# Side-chain changes in a minibinder against a Gordonia barstar domain protein

The target was a barstar (barnase inhibitor) domain-containing protein from Gordonia, possibly a single domain of it. The site comprised an acidic helical segment and nearby loops.

Target sequence: MTTDPEGNRISENDITDTGISDTGIPLARFLHGAGRHEPAVGLWVGTRPPTPPSTYEFREVTGRTMTTRAGLYDTYARAWDFPNYFGRNADAFDECMRELDDPAVDEDSPTPAGYLTDIVDADRLLIADTDLFEWFARSQIRYRDHYRDVAEPHGTFATLLETSHGRRRQLLTRWRRAGVAVVAVGDDHRR

Starting 65-residue binder: VSPKYIRKIERAIRYAKRKIARKAAMTEYYKEEQPDPPPVKFYQGQYAKFSRKLRRNQRLLAAAQ

Modelled complex:
């Protein structure tokens, strides 16, 4: 850092044209805040693939298979193991997403601390269906609220978005228009 | 049997009871909107699923005590 004229703790190279930091907050800090009252949707700006804590159920999905309503339903049903009678409608989708914590007492596995979906190529998500996109975007907050407030034990639900650097502004605008706050999330900052 | 294992079973019983009640309520809601709409079949499937889990976990609890 030059001792630039601003000299403040937030230099201009830490803030993008989108008003979101290029360095992002650490993933662990994002997940902690998502389980409380901070944003539950993050834009991945790290240089490596996100690696959530091992206590998280983690799924990667691609916006390339989710450009349409049918693609969204099929992709999430496969990723999160929705039942074969799912029926491919928004009410059933919403219900299945609130049941990720269904207990399995026969297994010697501990209850997950949370559920994280990483959407790669997120600029492609529901580009063919603006109304469903707005419903989907807002639903991420409803699911966060469910796992924070209703689920027993309480857990964290969060979503990461990945896209190319040049598509970040467009992606953020779309989520902001849906009324959903997005925070930059990046690598461990022990560099 | 450890107390931790018993608590896991008891949590699963509470979970299943809550889900059964919700799926029954949602089934009635959608039947009032339209007889046999697609969401009704989904909620009936979910009701059956959680009913089976409830019965199984009640047997596990009885065997653990």
């Amino acid at each position: 850092m030059t001792t630039d004229p601003e000299g403040n703790r937030i230099s201009e190279n830490d803030i993008t044209d989108t008003g979101i930091s290029d360095t992002g907050i650490p993933l662990a800090r994002f997940l902690h805040g998502a389980g409380r009252h901070e944003p539950a949707v993050g834009l991945w700006v790290g240089t490596r693939p996100p690696t959530p804590p091992s206590t998280y159920e983690f799924r990667e999905v691609t916006g390339r298979t989710m450009t349409t309503r049918a693609g969204l339903y099929d992709t999430y049903a496969r990723a999160w193991d929705f039942p074969n009678y799912f029926g491919r409608n928004a009410d059933a989708f919403d219900e299945c997403m609130r049941e990720l914590d269904d207990p399995a007492v026969d297994e010697d596995s501990p209850t997950p601390a949370g559920y994280l979906t990483d959407i790669v190529d997120a600029d492609r998500l529901l580009i063919a269906d603006t109304d469903l996109f707005e419903w989907f975007a807002r639903s991420q907050i409803r699911y966060r609220d469910h796992y924070r407030d209703v689920a027993e034990p309480h857990g964290t639900f969060a979503t990461l978005l990945e896209t190319s650097h040049g598509r970040r502004r467009q992606l953020l605008t779309r989520w902001r228009r849906a009324g959903v706050a997005v925070v930059a999330v990046g690598d461990d900052h022990r560099r | 049997v450890s107390p931790k294992y018993i608590r896991k079973i008891e949590r699963a019983i509470r979970y299943a009871k809550r889900k059964i009640a919700r799926k029954a309520a949602m089934t009635e809601y959608y039947k009032e909107e339209q007889p046999d709409p697609p969401p009704v079949k989904f909620y009936q499937g979910q009701y059956a699923k959680f009913s089976r889990k409830l019965r199984r976990n009640q047997r596990l609890l009885a065997a653990a005590q």

All structures were modelled, and every effect on binding was a computed judgement rather than a measurement. Each mutant was built on the running best and compared with it.

## R11H

R11H, in binder helix 1, was predicted to strengthen binding and was carried forward. Histidine kept arginine's contact with target Pro103 and its hydrogen bond to the Glu152 backbone, but no longer lay against Glu152 and Pro153. Binder Ile9 reached target Val105, while binder Arg14 lost its salt bridge to Glu152. The shorter side chain may have fitted these loops better.

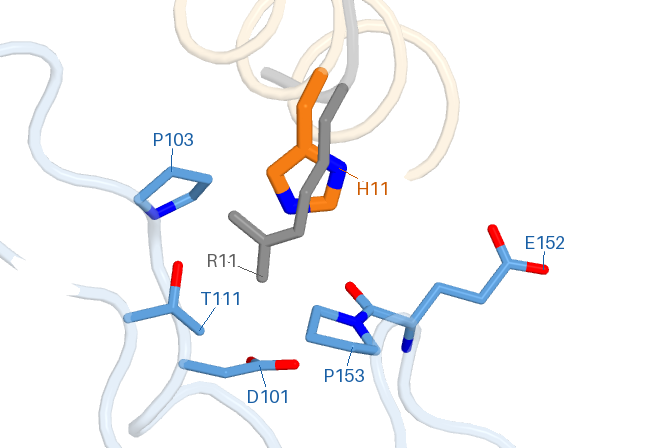
R11H, with the old side chain gray, the new one orange, and target residues including Pro103, Glu152 and Pro153 blue. Dashes in these pictures mark polar contacts in a single prediction; some don't hold up in repeat predictions, and the text doesn't count them.

## K49E

In helix 2, K49E gave a predicted loss. Lysine had formed a salt bridge with target Asp102; glutamate hydrogen-bonded to target Tyr85 but put a negative charge beside Asp102, probably causing repulsion. Binder Gln46 and Lys53 also lost hydrogen bonds to the target.

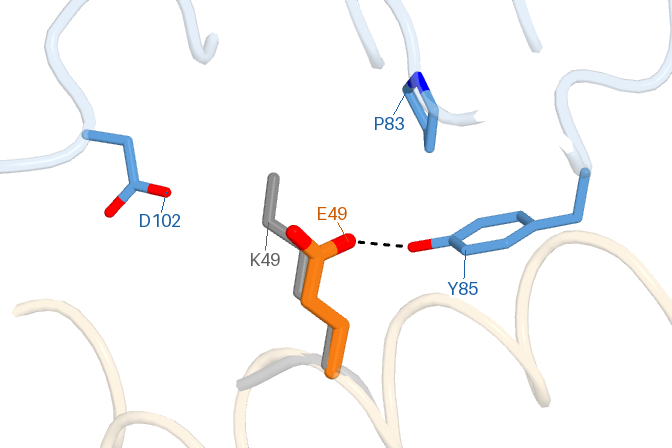
K49E with target Pro83, Tyr85 and Asp102.

## K23H and Q46R

Together, K23H and Q46R were predicted to impair binding severely. Binder Lys23 had formed salt bridges from helix 1 to target Glu95 and Glu99, and Gln46 had hydrogen-bonded from helix 2 to target Tyr85 and Glu99. The mutant could not be placed reliably. Mostly neutral histidine would be expected to replace lysine poorly between carboxylates, although this mutant did not separate the changes.

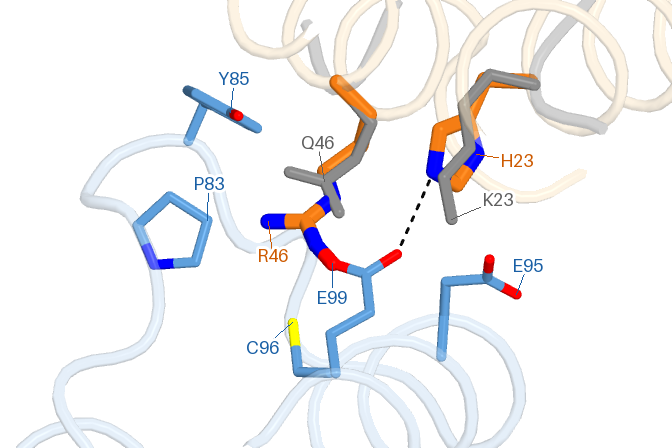
K23H and Q46R with target Tyr85, Glu95 and Glu99.

## M26L and Y30F

The helix 1 pair M26L and Y30F was inferior by the score. Leucine rested against target Glu95, where methionine had made no lasting contact. Phenylalanine, lacking tyrosine's hydroxyl, lost the hydrogen bond to target Asp91 and only grazed it. Binder Ile9, Arg22 and Tyr43 also lost packing, and neither change could be blamed alone.

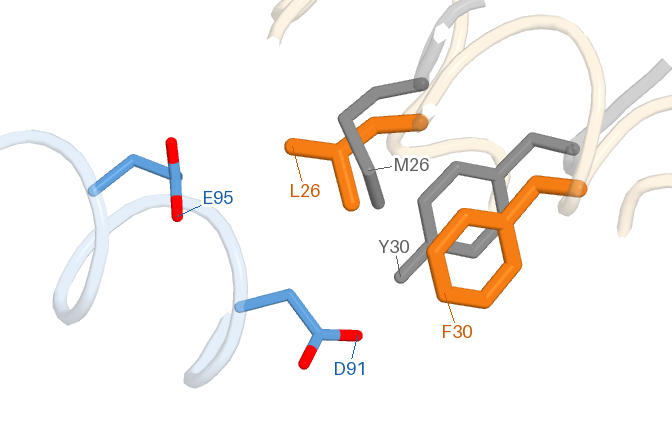
M26L and Y30F with target Asp91 and Glu95.

## Y5K and Y15L

A large predicted loss followed Y5K and Y15L in helix 1, and no dependable binding arrangement emerged. Binder Tyr5 had only brushed target Val105, whereas Tyr15 had hydrogen-bonded to target Asp101 and lain across Asp101, Asp102 and Pro103. Removing the more engaged ring was the likelier cause, though it was not tested alone.

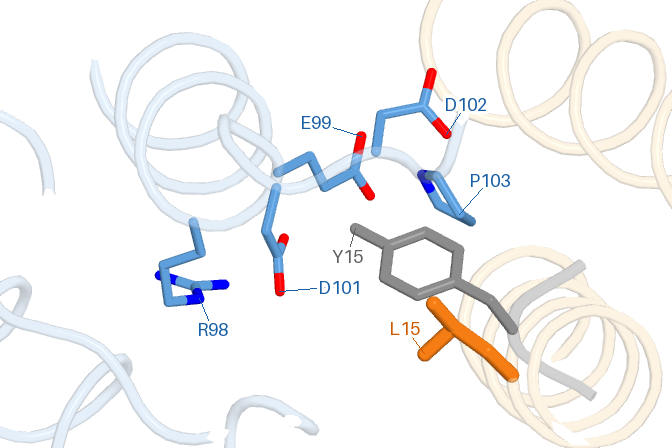
Y15L with target Asp101, Asp102 and Pro103.

## Y43F

Y43F, in helix 2, was predicted to weaken binding. The ring stayed against target Glu95 but could no longer hydrogen-bond to it, suggesting that the hydroxyl contributed in this background.

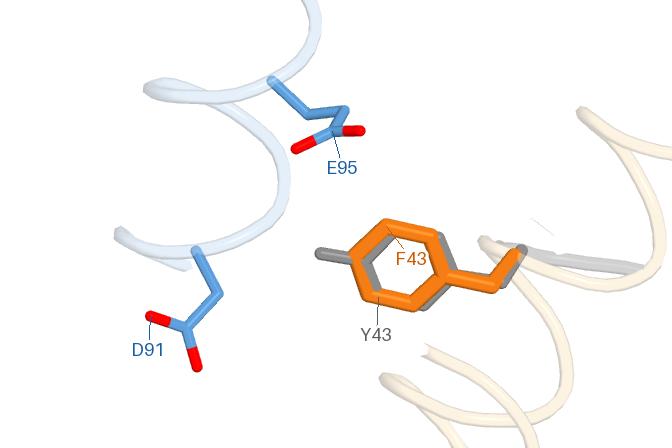
Y43F with target Asp91 and Glu95.

## R18E and R22H

Combining R18E and R22H in helix 1 left predicted binding about the same. Binder Arg18 gave up its salt bridge to target Glu152, while binder Arg14 gained one. At position 22, a histidine hydrogen bond to target Glu95 replaced arginine's salt bridge and packing, perhaps an adequate substitute.

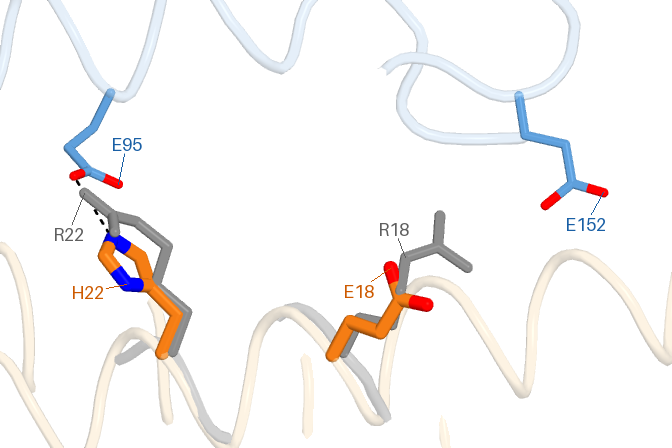
R18E and R22H with target Glu95 and Glu152.

## R18E

Alone, R18E was also about level by the score. The salt bridge to target Glu152 again disappeared, and binder Leu60 met target Val105. That bridge appeared dispensable, and the R11H mutant remained the running best.

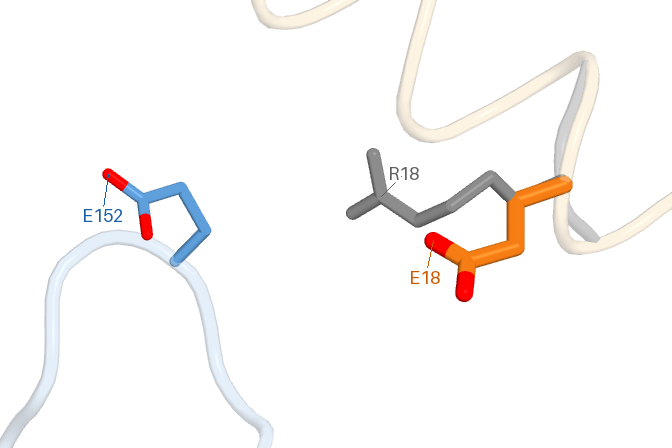
R18E with target Glu152.

## K53H

K53H, in helix 2, was predicted to weaken binding greatly. Lysine had formed a salt bridge with target Asp102 and a hydrogen bond to the Pro103 backbone; with histidine, the binder's placement became uncertain. Histidine probably lacked the reach and charge to hold this loop.

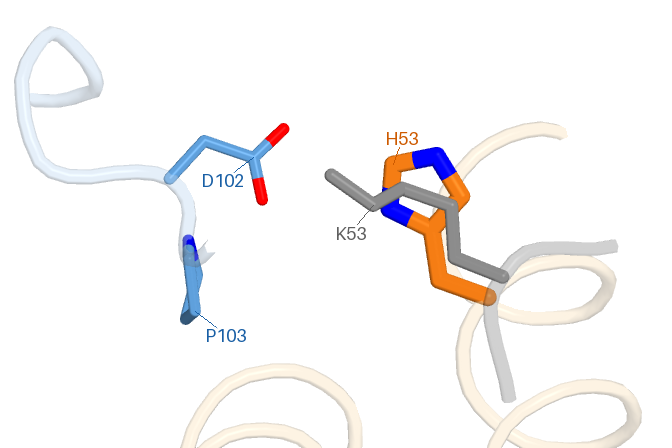
K53H with target Asp102 and Pro103.

## F42M

The helix 2 change F42M was far inferior by the score. Phenylalanine had nestled among target Tyr85, Phe86, Ala92, Glu95 and Cys96, whereas methionine reached only Asp91 and Ala92. Hydrogen bonds from binder Tyr30 and the Gly45 backbone to the target also disappeared. A flexible chain apparently could not fill the space occupied by the broad ring.

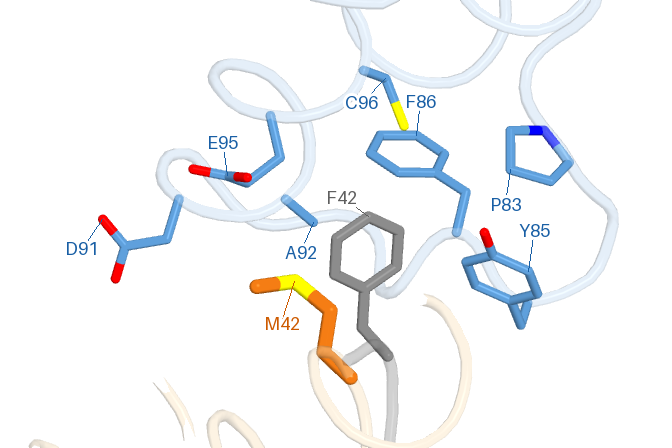
F42M with target Tyr85, Phe86, Asp91, Ala92, Glu95 and Cys96.

## P39L

P39L produced a predicted gain and joined R11H in the running best. Proline, early in helix 2, had made no persistent target contact, but leucine lay against target Asp91. The added packing seemed to outweigh losses that included the hydrogen bonds from binder Tyr30 to Asp91 and from binder Gln46 to target Tyr85.

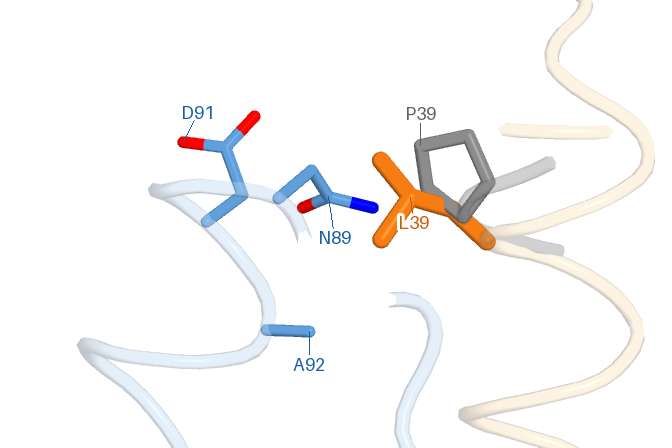
P39L with target Asn89, Asp91 and Ala92.

## K49S

Predicted binding changed little with K49S. Serine contacted target Tyr85 instead of forming a salt bridge with Asp102, and binder Phe50 and Lys53 lost contacts with target Asp102 and Pro103, respectively. Read alongside K49E, this suggested that avoiding negative charge here mattered more than supplying positive charge. Lysine was retained.

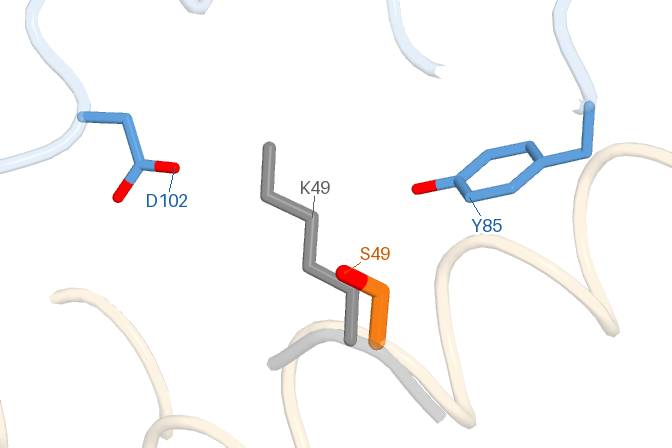
K49S with target Tyr85 and Asp102.

## Y43F in the P39L background

With Leu39 in the binder, Y43F was predicted to be roughly neutral and was not kept. Phenylalanine again touched target Glu95 without the hydrogen bond, but Leu39 now also reached target Asn89. That contact may have offset the cost seen earlier.

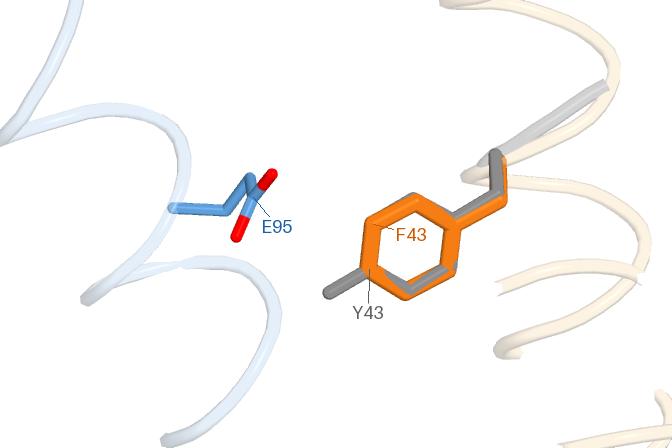
Y43F with target Glu95.

## P38T and Q46R

P38T and Q46R, both in helix 2, were predicted to improve binding and were carried forward. Threonine met target Gly87, where proline had lacked a stable contact. Arginine preserved glutamine's contacts with target Tyr85, reached Pro83, and replaced the hydrogen bond to Glu99 with a salt bridge suited to this acidic surface. Binder Tyr30 also regained its bond to target Asp91. Neither change could be credited alone, but the tolerance of Arg46 here pointed to K23H as the likelier liability in the earlier pair.

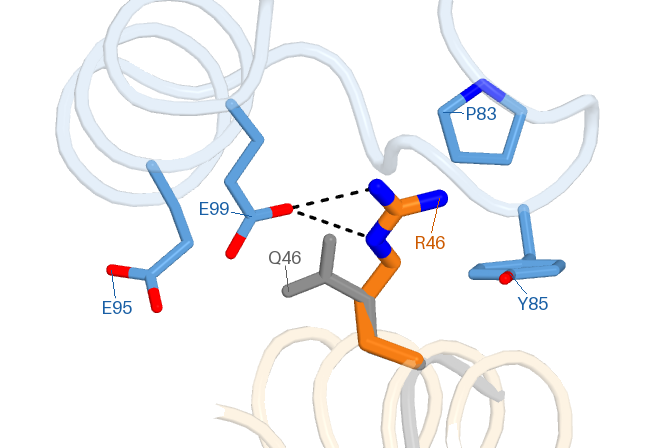
Q46R with target Pro83, Tyr85, Glu95 and Glu99.

## R56F

R56F made no appreciable difference to predicted binding and was not adopted. Neither side chain engaged the target consistently from this helix 2 position, which plausibly explained the tolerance, although binder Arg46 lost its backbone hydrogen bond to target Tyr85.

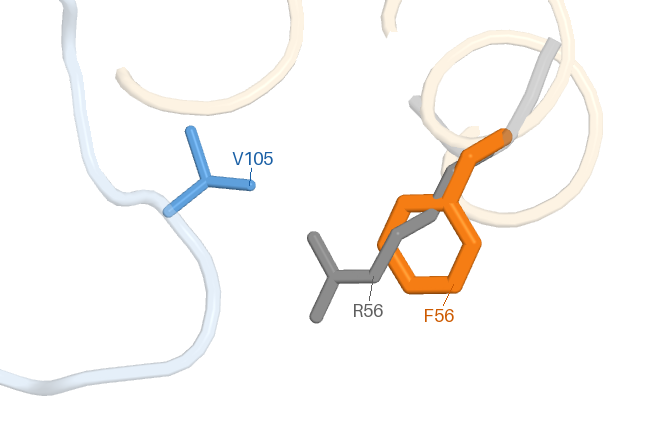
R56F with target Val105.

## L39K

L39K brought a large predicted loss. Leucine had rested against target Asn89 and Asp91, and the lysine mutant had no well-defined placement. Despite the nearby aspartate, this position seemed to suit nonpolar packing better than a long, charged chain.

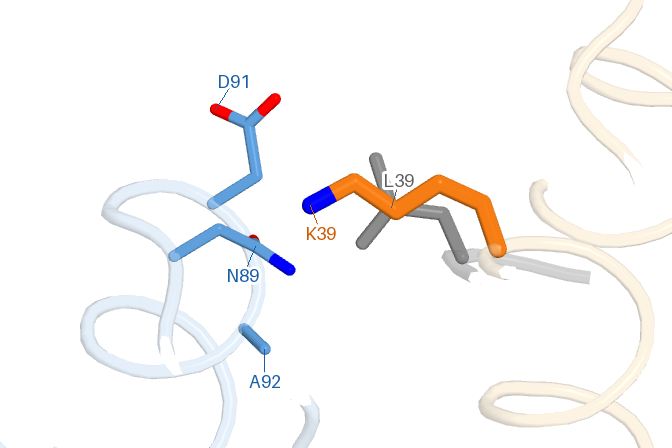
L39K laid onto the earlier design's pose, with target Asn89, Asp91 and Ala92.

## L39R

L39R was likewise predicted to impair binding sharply. Arginine kept neither of leucine's contacts and found no stable partner. The binder shifted, and its distant Ser2, Tyr5 and Lys8 lost contacts with the target loop at Asp106 and Glu107. Because proline had been tolerated without contacts, the long basic chains may have been actively disruptive.

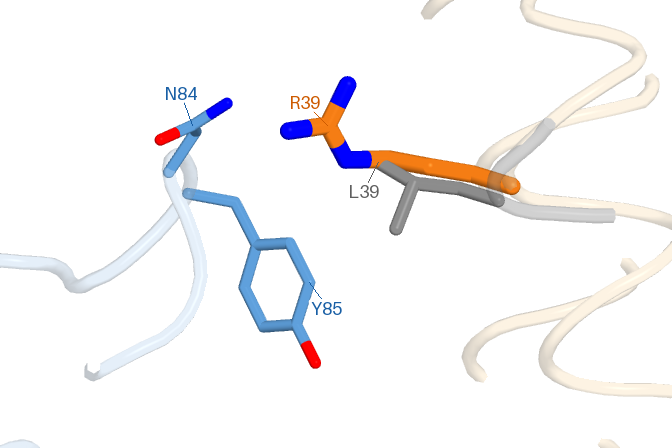
L39R with the old binder laid onto the new pose, showing target Asn84 and Tyr85.

## A12M and Y15F

The helix 1 changes A12M and Y15F were inferior by the score. Methionine, like alanine, touched target Pro103. Phenylalanine kept tyrosine's packing along target Asp101 to Pro103 but lost the Asp101 hydrogen bond. Binder Ser2 and Tyr5 also released target Glu107, and binder Lys8 switched backbone partners. Either the missing hydroxyl or the added bulk could have been responsible.

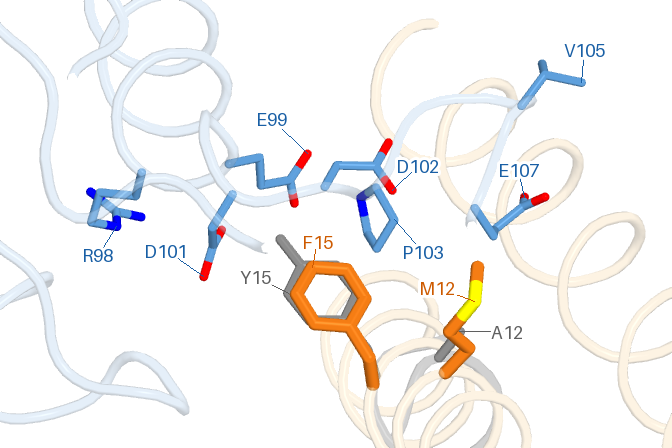
A12M and Y15F with target Asp101, Asp102, Pro103 and Glu107.

## R11H, P38T, P39L and Q46R combined

The best design overall carried R11H, P38T, P39L and Q46R. It was far superior to the start by the score, and its interface was predicted with confidence.

Final sequence: VSPKYIRKIEHAIRYAKRKIARKAAMTEYYKEEQPDPTLVKFYQGRYAKFSRKLRRNQRLLAAAQ

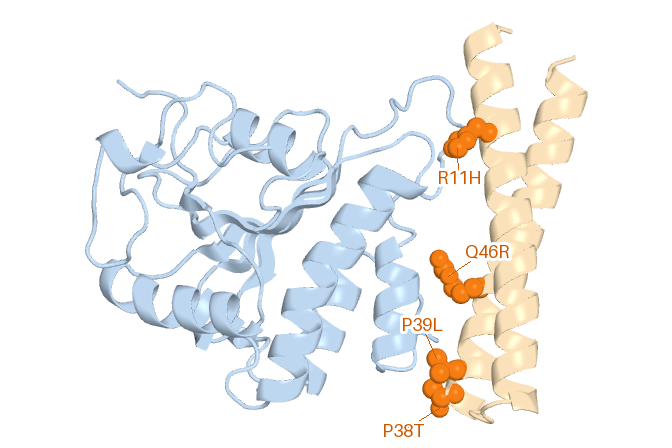
The final complex, with the target pale blue, the binder pale orange, and side chains differing from the start as orange spheres.

## What the predictions favored

The predictions favored aromatic packing combined with positive charges aimed at specific target carboxylates. The clearest single-change evidence supported binder Phe42, seated among target Tyr85, Phe86, Ala92 and Cys96, and binder Lys53, holding target Asp102 and Pro103. Paired changes suggested keeping binder Tyr15 against the target's Asp101 loop and binder Lys23 between target Glu95 and Glu99.

Elsewhere on the binder, the preferred side chains were histidine at 11, nonpolar leucine at 39, and threonine at 38 together with arginine at 46. Tyrosine was the safer choice at 43, although its advantage depended on the background. Positions 18, 22 and 56 tolerated the changes tried.

The predictions argued against methionine at binder position 42, histidine at 53, negative charge at 49, and lysine or arginine at 39. Even against this acidic site, positive charge appeared useful only where it could reach a suitable partner.